Client: The binder covers a surface of the Bacillota N-acetyltransferase GCN5 made up of a lysine-bearing helix, several strands and the loops around them.

The target sequence is: MIGGYERSKGEIRKLKIEDFKKCASIWDMEKQNKLAEKFYRELQTGNRETFVYVEGDTYIAEGSIVFNMQDPDYTIDNQRVYCSRLIVKDTYRHRGIGSAMIDFLVDYSQRLGYKEMSIGVDLDNVIARNLYKKKGFTHVLFQGKDEQGVYAKLLKKLSD

The starting minibinder, 91 residues long, is: MPRLTKEQLIDRLWAVNAQIKAAMIAAGIDIRDWFPPPGQRSDGPPGLRSQYEDLYDSVRAQNAADPTPAIRRLLRLLERLRRLARRLDAA

This is the structural model for those sequences.
Amino acid sequence: MIGGYERSKGEIRKLKIEDFKKCASIWDMEKQNKLAEKFYRELQTGNRETFVYVEGDTYIAEGSIVFNMQDPDYTIDNQRVYCSRLIVKDTYRHRGIGSAMIDFLVDYSQRLGYKEMSIGVDLDNVIARNLYKKKGFTHVLFQGKDEQGVYAKLLKKLSD
Amino acid sequence: MPRLTKEQLIDRLWAVNAQIKAAMIAAGIDIRDWFPPPGQRSDGPPGLRSQYEDLYDSVRAQNAADPTPAIRRLLRLLERLRRLARRLDAA
């Protein structure tokens, strides 16, 4: 398309806990029911806040902030919040939705008074690493290996 | 009896994880049904462990209903991953 991109036809909104099951259009919550239950409990306690990108009645992407990861690289009370579960439905990738979700979560966290945002990324995930670098996640808090592979914990300083 | 370090246990878990992914392919199981799409890693060990427990339950049921060499091998790898994960948590 010359001169363009399609304008976004959707909106980003906070996931109400009663709408949690609608995220099944993004990922297989039935097969991954223990994982879904973990996230639901975190929403119930307020340790997780999830936002969704929606077009019409279709949930297309999600991204979350987590306030306590029990890992001081990822969270520091009232100062650093963790960006979790940034997922865009496969058929909707490459439309800038992931970029828009990050911008939204950054802005939201700034409004809550947070000074920093952390994220984890596998070193072999070139697309995600490039996106996060462009978004200012340029400070490496940690690089190492865990049971998922070689990864980095990245930090973005949030402006006042 | 010598005990493995946390780092040695992590190395073994990572190797078993790679073998599980290969065994899923051999068994005709789509990795994308069980792990998040590209864009973000799981939320550390607790998130990853929940995903493997869901997979374990499914594979165990498949083996009970229709045992094949591929499904049986995958089940043994998942059982090994569960044992290594418990050792890491205790270390």
């Amino acid at each position: 398309m010359i001169g363009g991109y399609e304008r976004s036809k959707g909106e980003i909104r906070k996931l109400k806990i009663e709408d949690f099951k609608k995220c099944a259009s993004i990922w297989d919550m039935e097969k991954q029911n223990k994982l879904a239950e973990k996230f639901y409990r975190e929403l119930q306690t307020g340790n997780r806040e999830t936002f969704v990108y929606v077009e019409g009645d279709t949930y297309i992407a999600e991204g979350s902030i987590v306030f306590n990861m029990q890992d001081p690289d990822y969270t520091i009370d009232n100062q650093r919040v963790y960006c979790s579960r940034l997922i865009v439905k496969d058929t909707y990738r490459h439309r800038g939705i992931g970029s828009a979700m990050i911008d939204f979560l950054v802005d939201y966290s700034q409004r809550l008074g947070y000074k920093e945002m952390s994220i984890g990324v596998d070193l072999d995930n070139v697309i995600a690493r490039n996106l996060y670098k462009k978004k200012g996640f340029t400070h490496v808090l940690f690089q190492g290996k865990d049971e998922q592979g070689v990864y980095a914990k990245l930090l973005k300083k949030l402006s006042d | 009896m010598p005990r493995l370090t946390k780092e040695q246990l992590i190395d073994r878990l990572w190797a078993v994880n790679a073998q599980i992914k290969a065994a899923m392919i051999a068994a005709g199981i789509d990795i994308r049904d069980w792990f998040p799409p590209p864009g973000q890693r799981s939320d550390g060990p607790p998130g990853l462990r929940s995903q493997y427990e869901d997979l374990y339950d499914s594979v165990r049921a498949q083996n009970a209903a229709d045992p094949t060499p591929a499904i049986r091998r995958l089940l043994r790898l998942l059982e090994r991953l569960r044992r290594l994960a418990r050792r890491l948590d205790a270390a």

Consultant: The structures and binding effects here are all model predictions, so experiments might show something different. Each mutant is built on and compared with the current lead, initially the starting design.

Client: After W34->F in the binder's loop and D54->V in its helix 2, how well does it bind?

Consultant: Less well than before, the predictions say. Binder W34 rests against target K31, while binder D54 hydrogen-bonds to the backbone of target N33, K34 and L35. Valine's side chain cannot make those bonds, a plausible cost, but the mutant has no reliable placement and neither replacement is isolated.

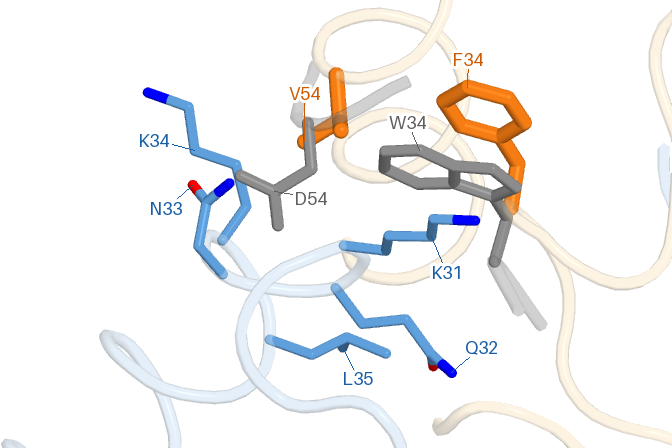
Binder D54->V and W34->F beside target K31 to L35, with old side chains gray, new ones orange and target residues blue. In every panel, a dashed line is a polar contact in that particular model; only those that persist from model to model count as bonds in the text.

Client: Can the loop replacements W34->K and R41->M be regarded as beneficial for engaging the target?

Consultant: No, they are predicted to be detrimental. Binder R41 forms salt bridges with target D122 and D146, which neutral methionine cannot keep, and the new lysine could face the like charge of target K31. Either might matter, though the mutant's position is uncertain.

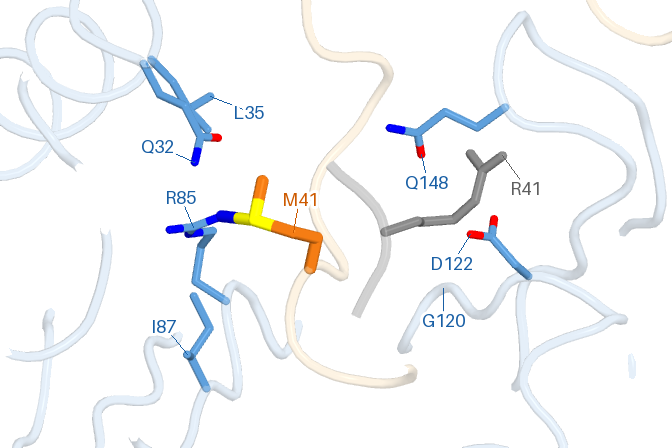
Binder R41->M, with target residues including G120, D122 and Q148.

Client: Is the mutant with W14->Y in helix 1 and Q51->H in helix 2 a weaker or stronger partner?

Consultant: Apparently neither, as modelled. The tyrosine keeps target K145 and G149, trading V150 for E147 and Q148. The histidine stays against target L35 and adds a hydrogen bond to Q32. These contacts bring no clear net gain, so the current lead stays.

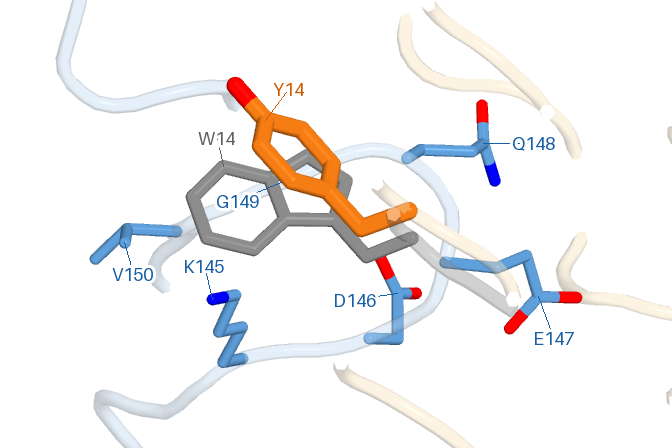
Binder W14->Y beside target K145 to V150.

Client: How would I10->D in helix 1 change the interaction?

Consultant: It would be expected to weaken it. Binder I10 lies against target K145 and D146. No dependable complex emerges, but aspartate presumably gives up nonpolar packing and brings negative charge near target D146.

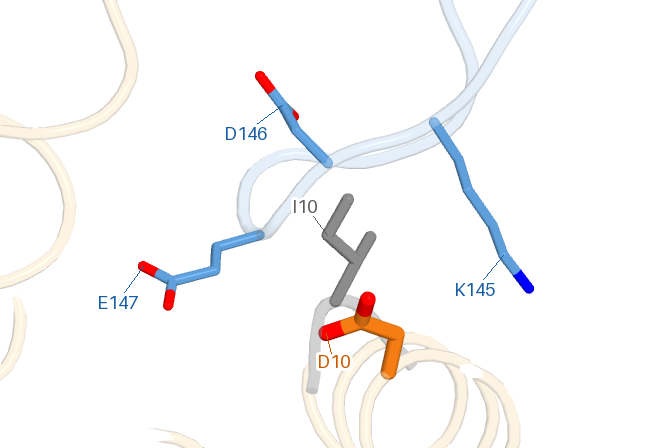
Binder I10->D beside target K145, D146 and E147.

Client: Do W34->Y in the loop and S50->L in helix 2 make the binder stickier?

Consultant: Yes, far stickier in the prediction, and this becomes the current lead. Tyrosine meets target K31 as tryptophan does. Leucine keeps serine's contacts with target K34 and L35 and also reaches K38, while binder D54 gains a salt bridge with target K34. Fuller nonpolar coverage of the target helix may help, but neither replacement earns the credit alone.

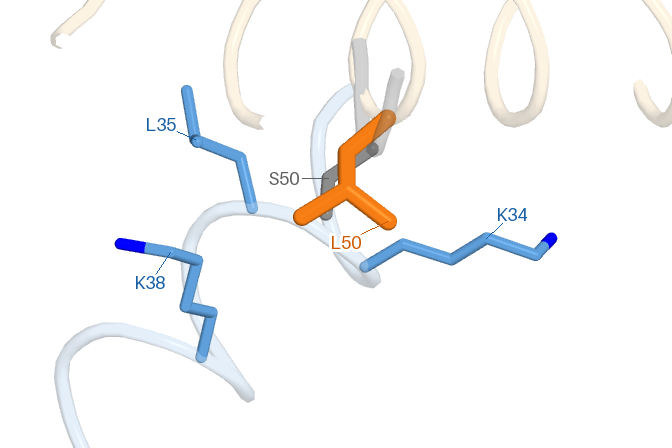
Binder S50->L beside target K34, L35 and K38.

Client: After Q40->T and G44->F in the loop, how well does it bind?

Consultant: Probably less well, going by the model. Binder Q40 hydrogen-bonds to the backbone of target C83 and lies against S84 and R85, whereas the shorter threonine only grazes target L86 and I87. Phenylalanine adds bulk without finding a lasting partner. Helix 1 also loses the salt bridge from binder E7 to target K145 and the hydrogen bond from binder W14 to the backbone of target D146.

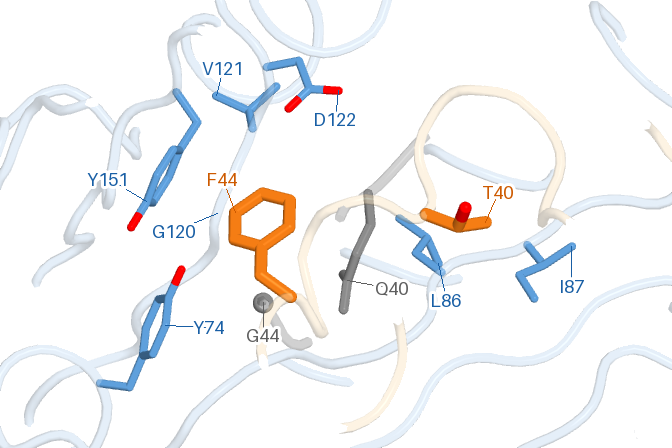
Binder Q40->T and G44->F, with target residues including L86, I87 and Y151.

Client: Are the loop replacements D33->Y and Q40->S beneficial for engagement?

Consultant: No, they are computed to be highly detrimental. Binder D33 forms a salt bridge with target K31, despite the nearby like charge of target D28. Tyrosine cannot keep that bridge, and serine may be too short for glutamine's hydrogen bond to target C83. Without a trustworthy structure, these reasons remain inferences.

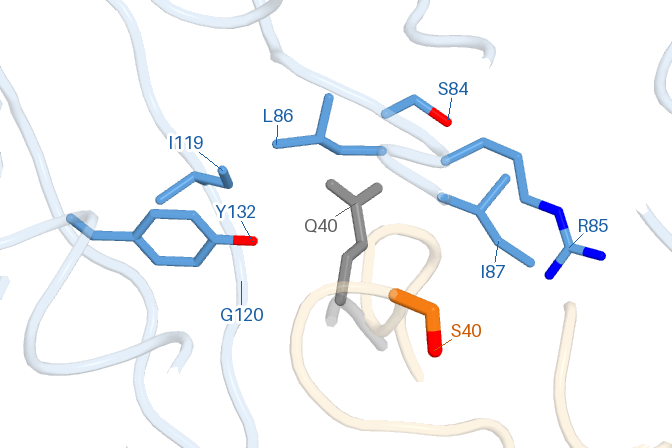
Binder Q40->S, with target residues including S84, R85, L86 and I87.

Client: Is the helix 2 mutant D54->F a weaker or stronger partner?

Consultant: Much weaker, it appears from the prediction, which cannot settle on a placement. Binder D54 hydrogen-bonds to the backbone of target N33, K34 and L35, at the start of a helix. Exposed backbone NH groups at such sites suit a small carboxylate, and a phenyl ring probably leaves them unsatisfied.

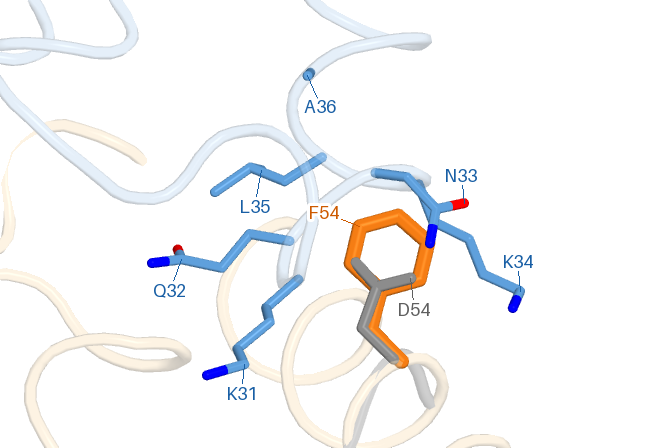
Binder D54->F, overlaid on the earlier design's pose, beside target K31 to A36.

Client: How would I10->R and D11->K in helix 1 change the interaction?

Consultant: They would greatly weaken it, as modelled. Binder I10's packing against target D146 and binder D11's salt bridge with target K145 disappear. The arginine only brushes K145, the new lysine finds no stable partner, and the binder's E7 and W14 bonds go too. Added positive charge probably suits the surroundings of that target lysine poorly.

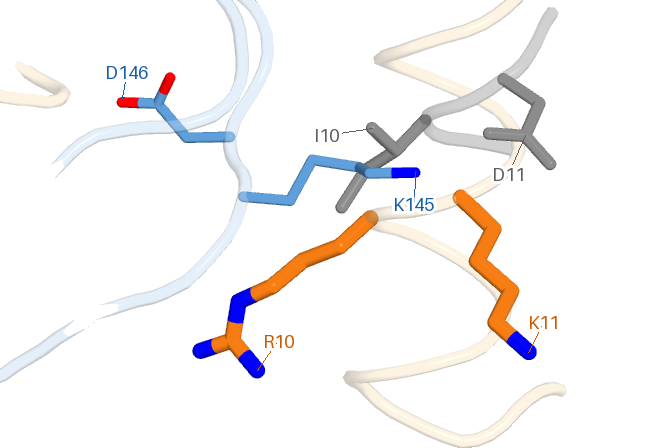
Binder I10->R and D11->K beside target K145 and D146.

Client: Do P36->D in the loop and L50->V in helix 2 make it stickier?

Consultant: Yes, it is predicted to be stickier, and both pass into the current lead. Where proline only skims target R85 and I87, aspartate forms a salt bridge with R85. Valine keeps target K34 and L35 but gives up K38. The backbones of binder Q40 and S42 gain hydrogen bonds to target Q148 and Y82 respectively, while binder D43, L48 and E53 shed some contacts. The new charge pair may outweigh the losses, though its effect is not isolated.

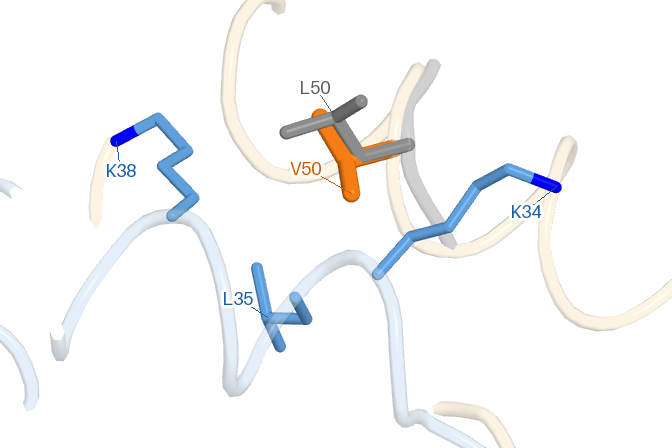
Binder L50->V beside target K34, L35 and K38.

Client: After D54->K in helix 2, how well does it bind?

Consultant: Far less well, by prediction, and with no reliable bound arrangement. Lysine cannot accept aspartate's hydrogen bonds from the backbone of target N33, K34 and L35, and its charge is probably unwelcome at the positive end of that helix.

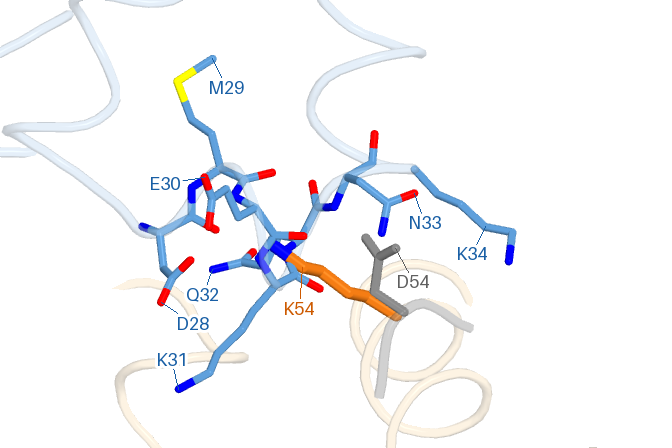
Binder D54->K, overlaid on the earlier design's pose, beside target D28 to K34.

Client: Can V50->W and D54->Y in helix 2 be considered beneficial?

Consultant: No, they are expected to be very detrimental, and the mutant's placement is unresolved. Tryptophan may crowd target K34 and L35 where valine fits, but losing aspartate's bonds to the target backbone could suffice, judging by the single replacements of binder D54.

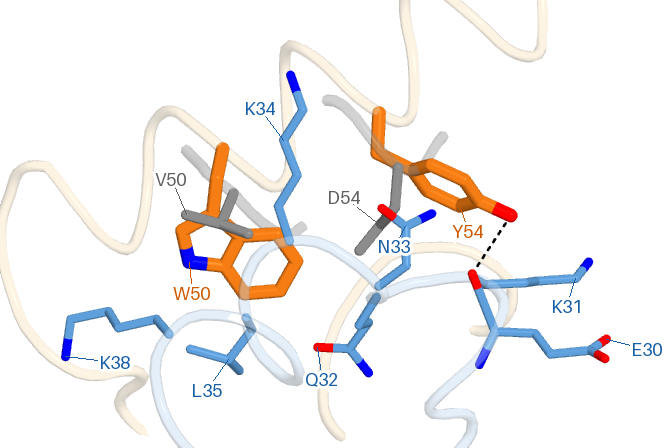
Binder V50->W and D54->Y, with target residues including N33, K34, L35 and K38.

Client: With D43->S in the loop and D57->R in helix 2, is the binder a weaker or stronger partner?

Consultant: Much weaker, the model suggests. Binder D43 forms salt bridges with target K38 and R48, as binder D57 does with target K34. The new contacts are uncertain, but removing one negative charge and reversing the other probably spoils the match to this basic patch.

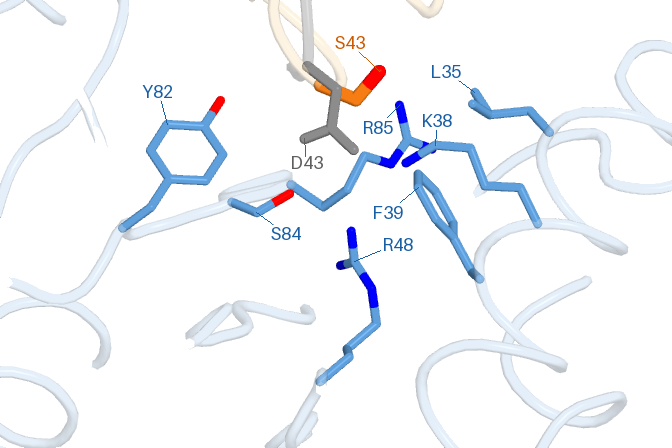
Binder D43->S, with target residues including K38, R48 and S84.

Client: How would E7->Y in helix 1 and L48->S in helix 2 change the interaction?

Consultant: They are predicted to weaken it sharply. Binder E7 pairs with target K145 and binder L48 leans on target Q148, whereas neither new side chain holds a contact. Binder Q40, R41 and S42 lose contacts too, suggesting a disturbance that spreads into the loop.

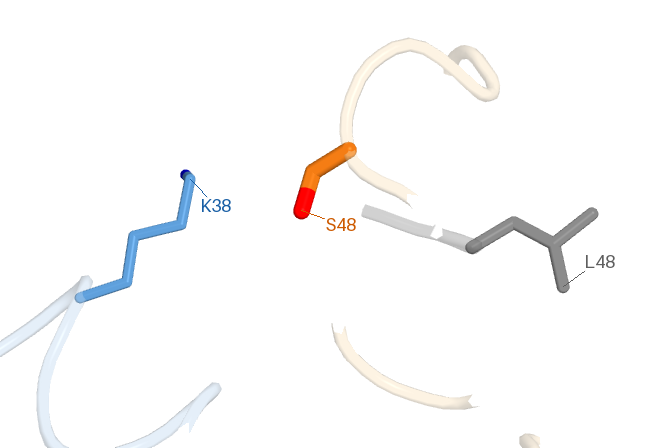
Binder L48->S with target K38, the old binder overlaid on the new pose.

Client: Does S42->E in the loop make it stickier?

Consultant: No, far less sticky, as computed. Glutamate gains a salt bridge with target R85 and touches F39, but serine's backbone hydrogen bond to target Y82 goes, along with the binder's E7 and W14 bonds. Accommodating the longer side chain may shift the binder at a cost the new bridge cannot repay.

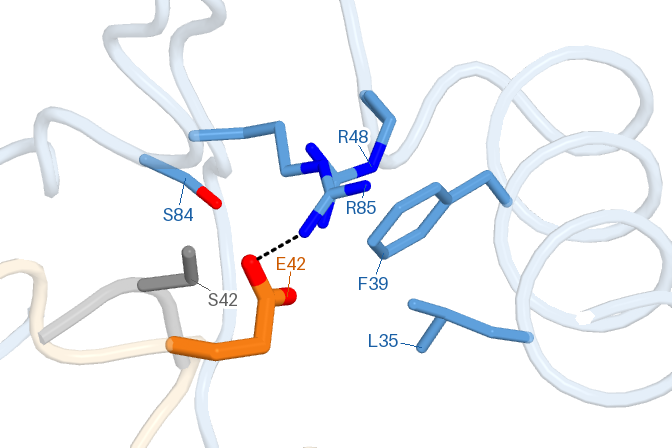
Binder S42->E, with target residues including F39, S84 and R85.

Client: After F35->Y in the loop, how well does it bind?

Consultant: Much less well, according to the prediction. Either ring makes only glancing contact with target Q32. Binder P37 and L48 gain some packing, while the binder's E7 and W14 bonds are lost. The local contacts do not explain why one hydroxyl costs so much.

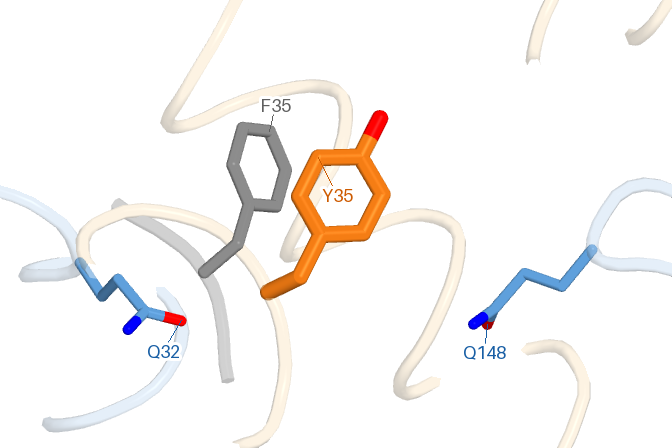
Binder F35->Y with target Q32 and Q148.

Client: Is L81->R in helix 3 beneficial for engagement?

Consultant: Yes, it is predicted to be beneficial, and it joins the current lead. Leucine has no persistent contact with the target, while arginine forms a salt bridge with target E147. Its length and positive charge probably let helix 3 reach an acid that binder R49 also engages.

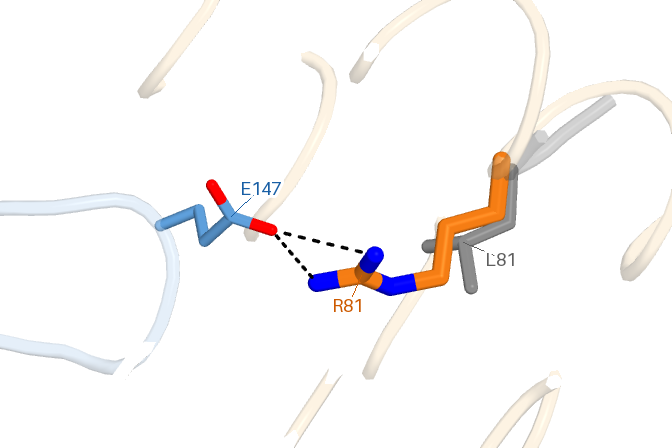
Binder L81->R beside target E147.

Client: Which design ranks best overall?

Consultant: The one carrying W34->Y, P36->D, S50->V and L81->R relative to the start. Its predicted binding is far better than the starting design's, and its interface is modelled with confidence.

Its sequence is: MPRLTKEQLIDRLWAVNAQIKAAMIAAGIDIRDYFDPPGQRSDGPPGLRVQYEDLYDSVRAQNAADPTPAIRRLLRLLERRRRLARRLDAA

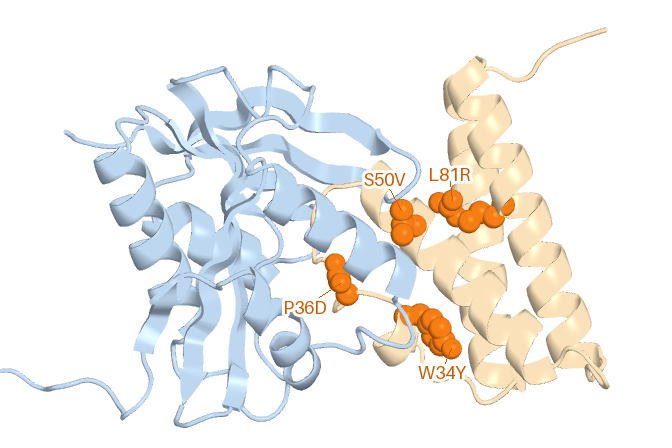
The whole final complex, with the target pale blue, the binder pale orange and side chains that differ from the start as orange spheres.

Client: What does this target want from a binder?

Consultant: The predictions most consistently favor aspartate at binder position 54, where it appears to cap a target helix. They also favor locally matched charges: binder E7 and D11 for target K145, binder D33 for target K31, binder D36 for target R85, binder D43 for target K38 and R48, and binder D57 for target K34. Arginines suit the acidic spots, with binder R41 at target D122 and D146, and binder R81 at target E147.

For packing, the favored binder has I10 and L48, aromatic rings at 14 and 34, and a modest aliphatic side chain at 50. Many of these preferences rest on paired replacements, so the evidence is most direct at binder positions 10, 35, 42, 54 and 81. The predictions argue against nonpolar, aromatic or basic replacements of binder D54, aspartate at 10, tyrosine at 35, glutamate at 42, and added positive charge facing target K145.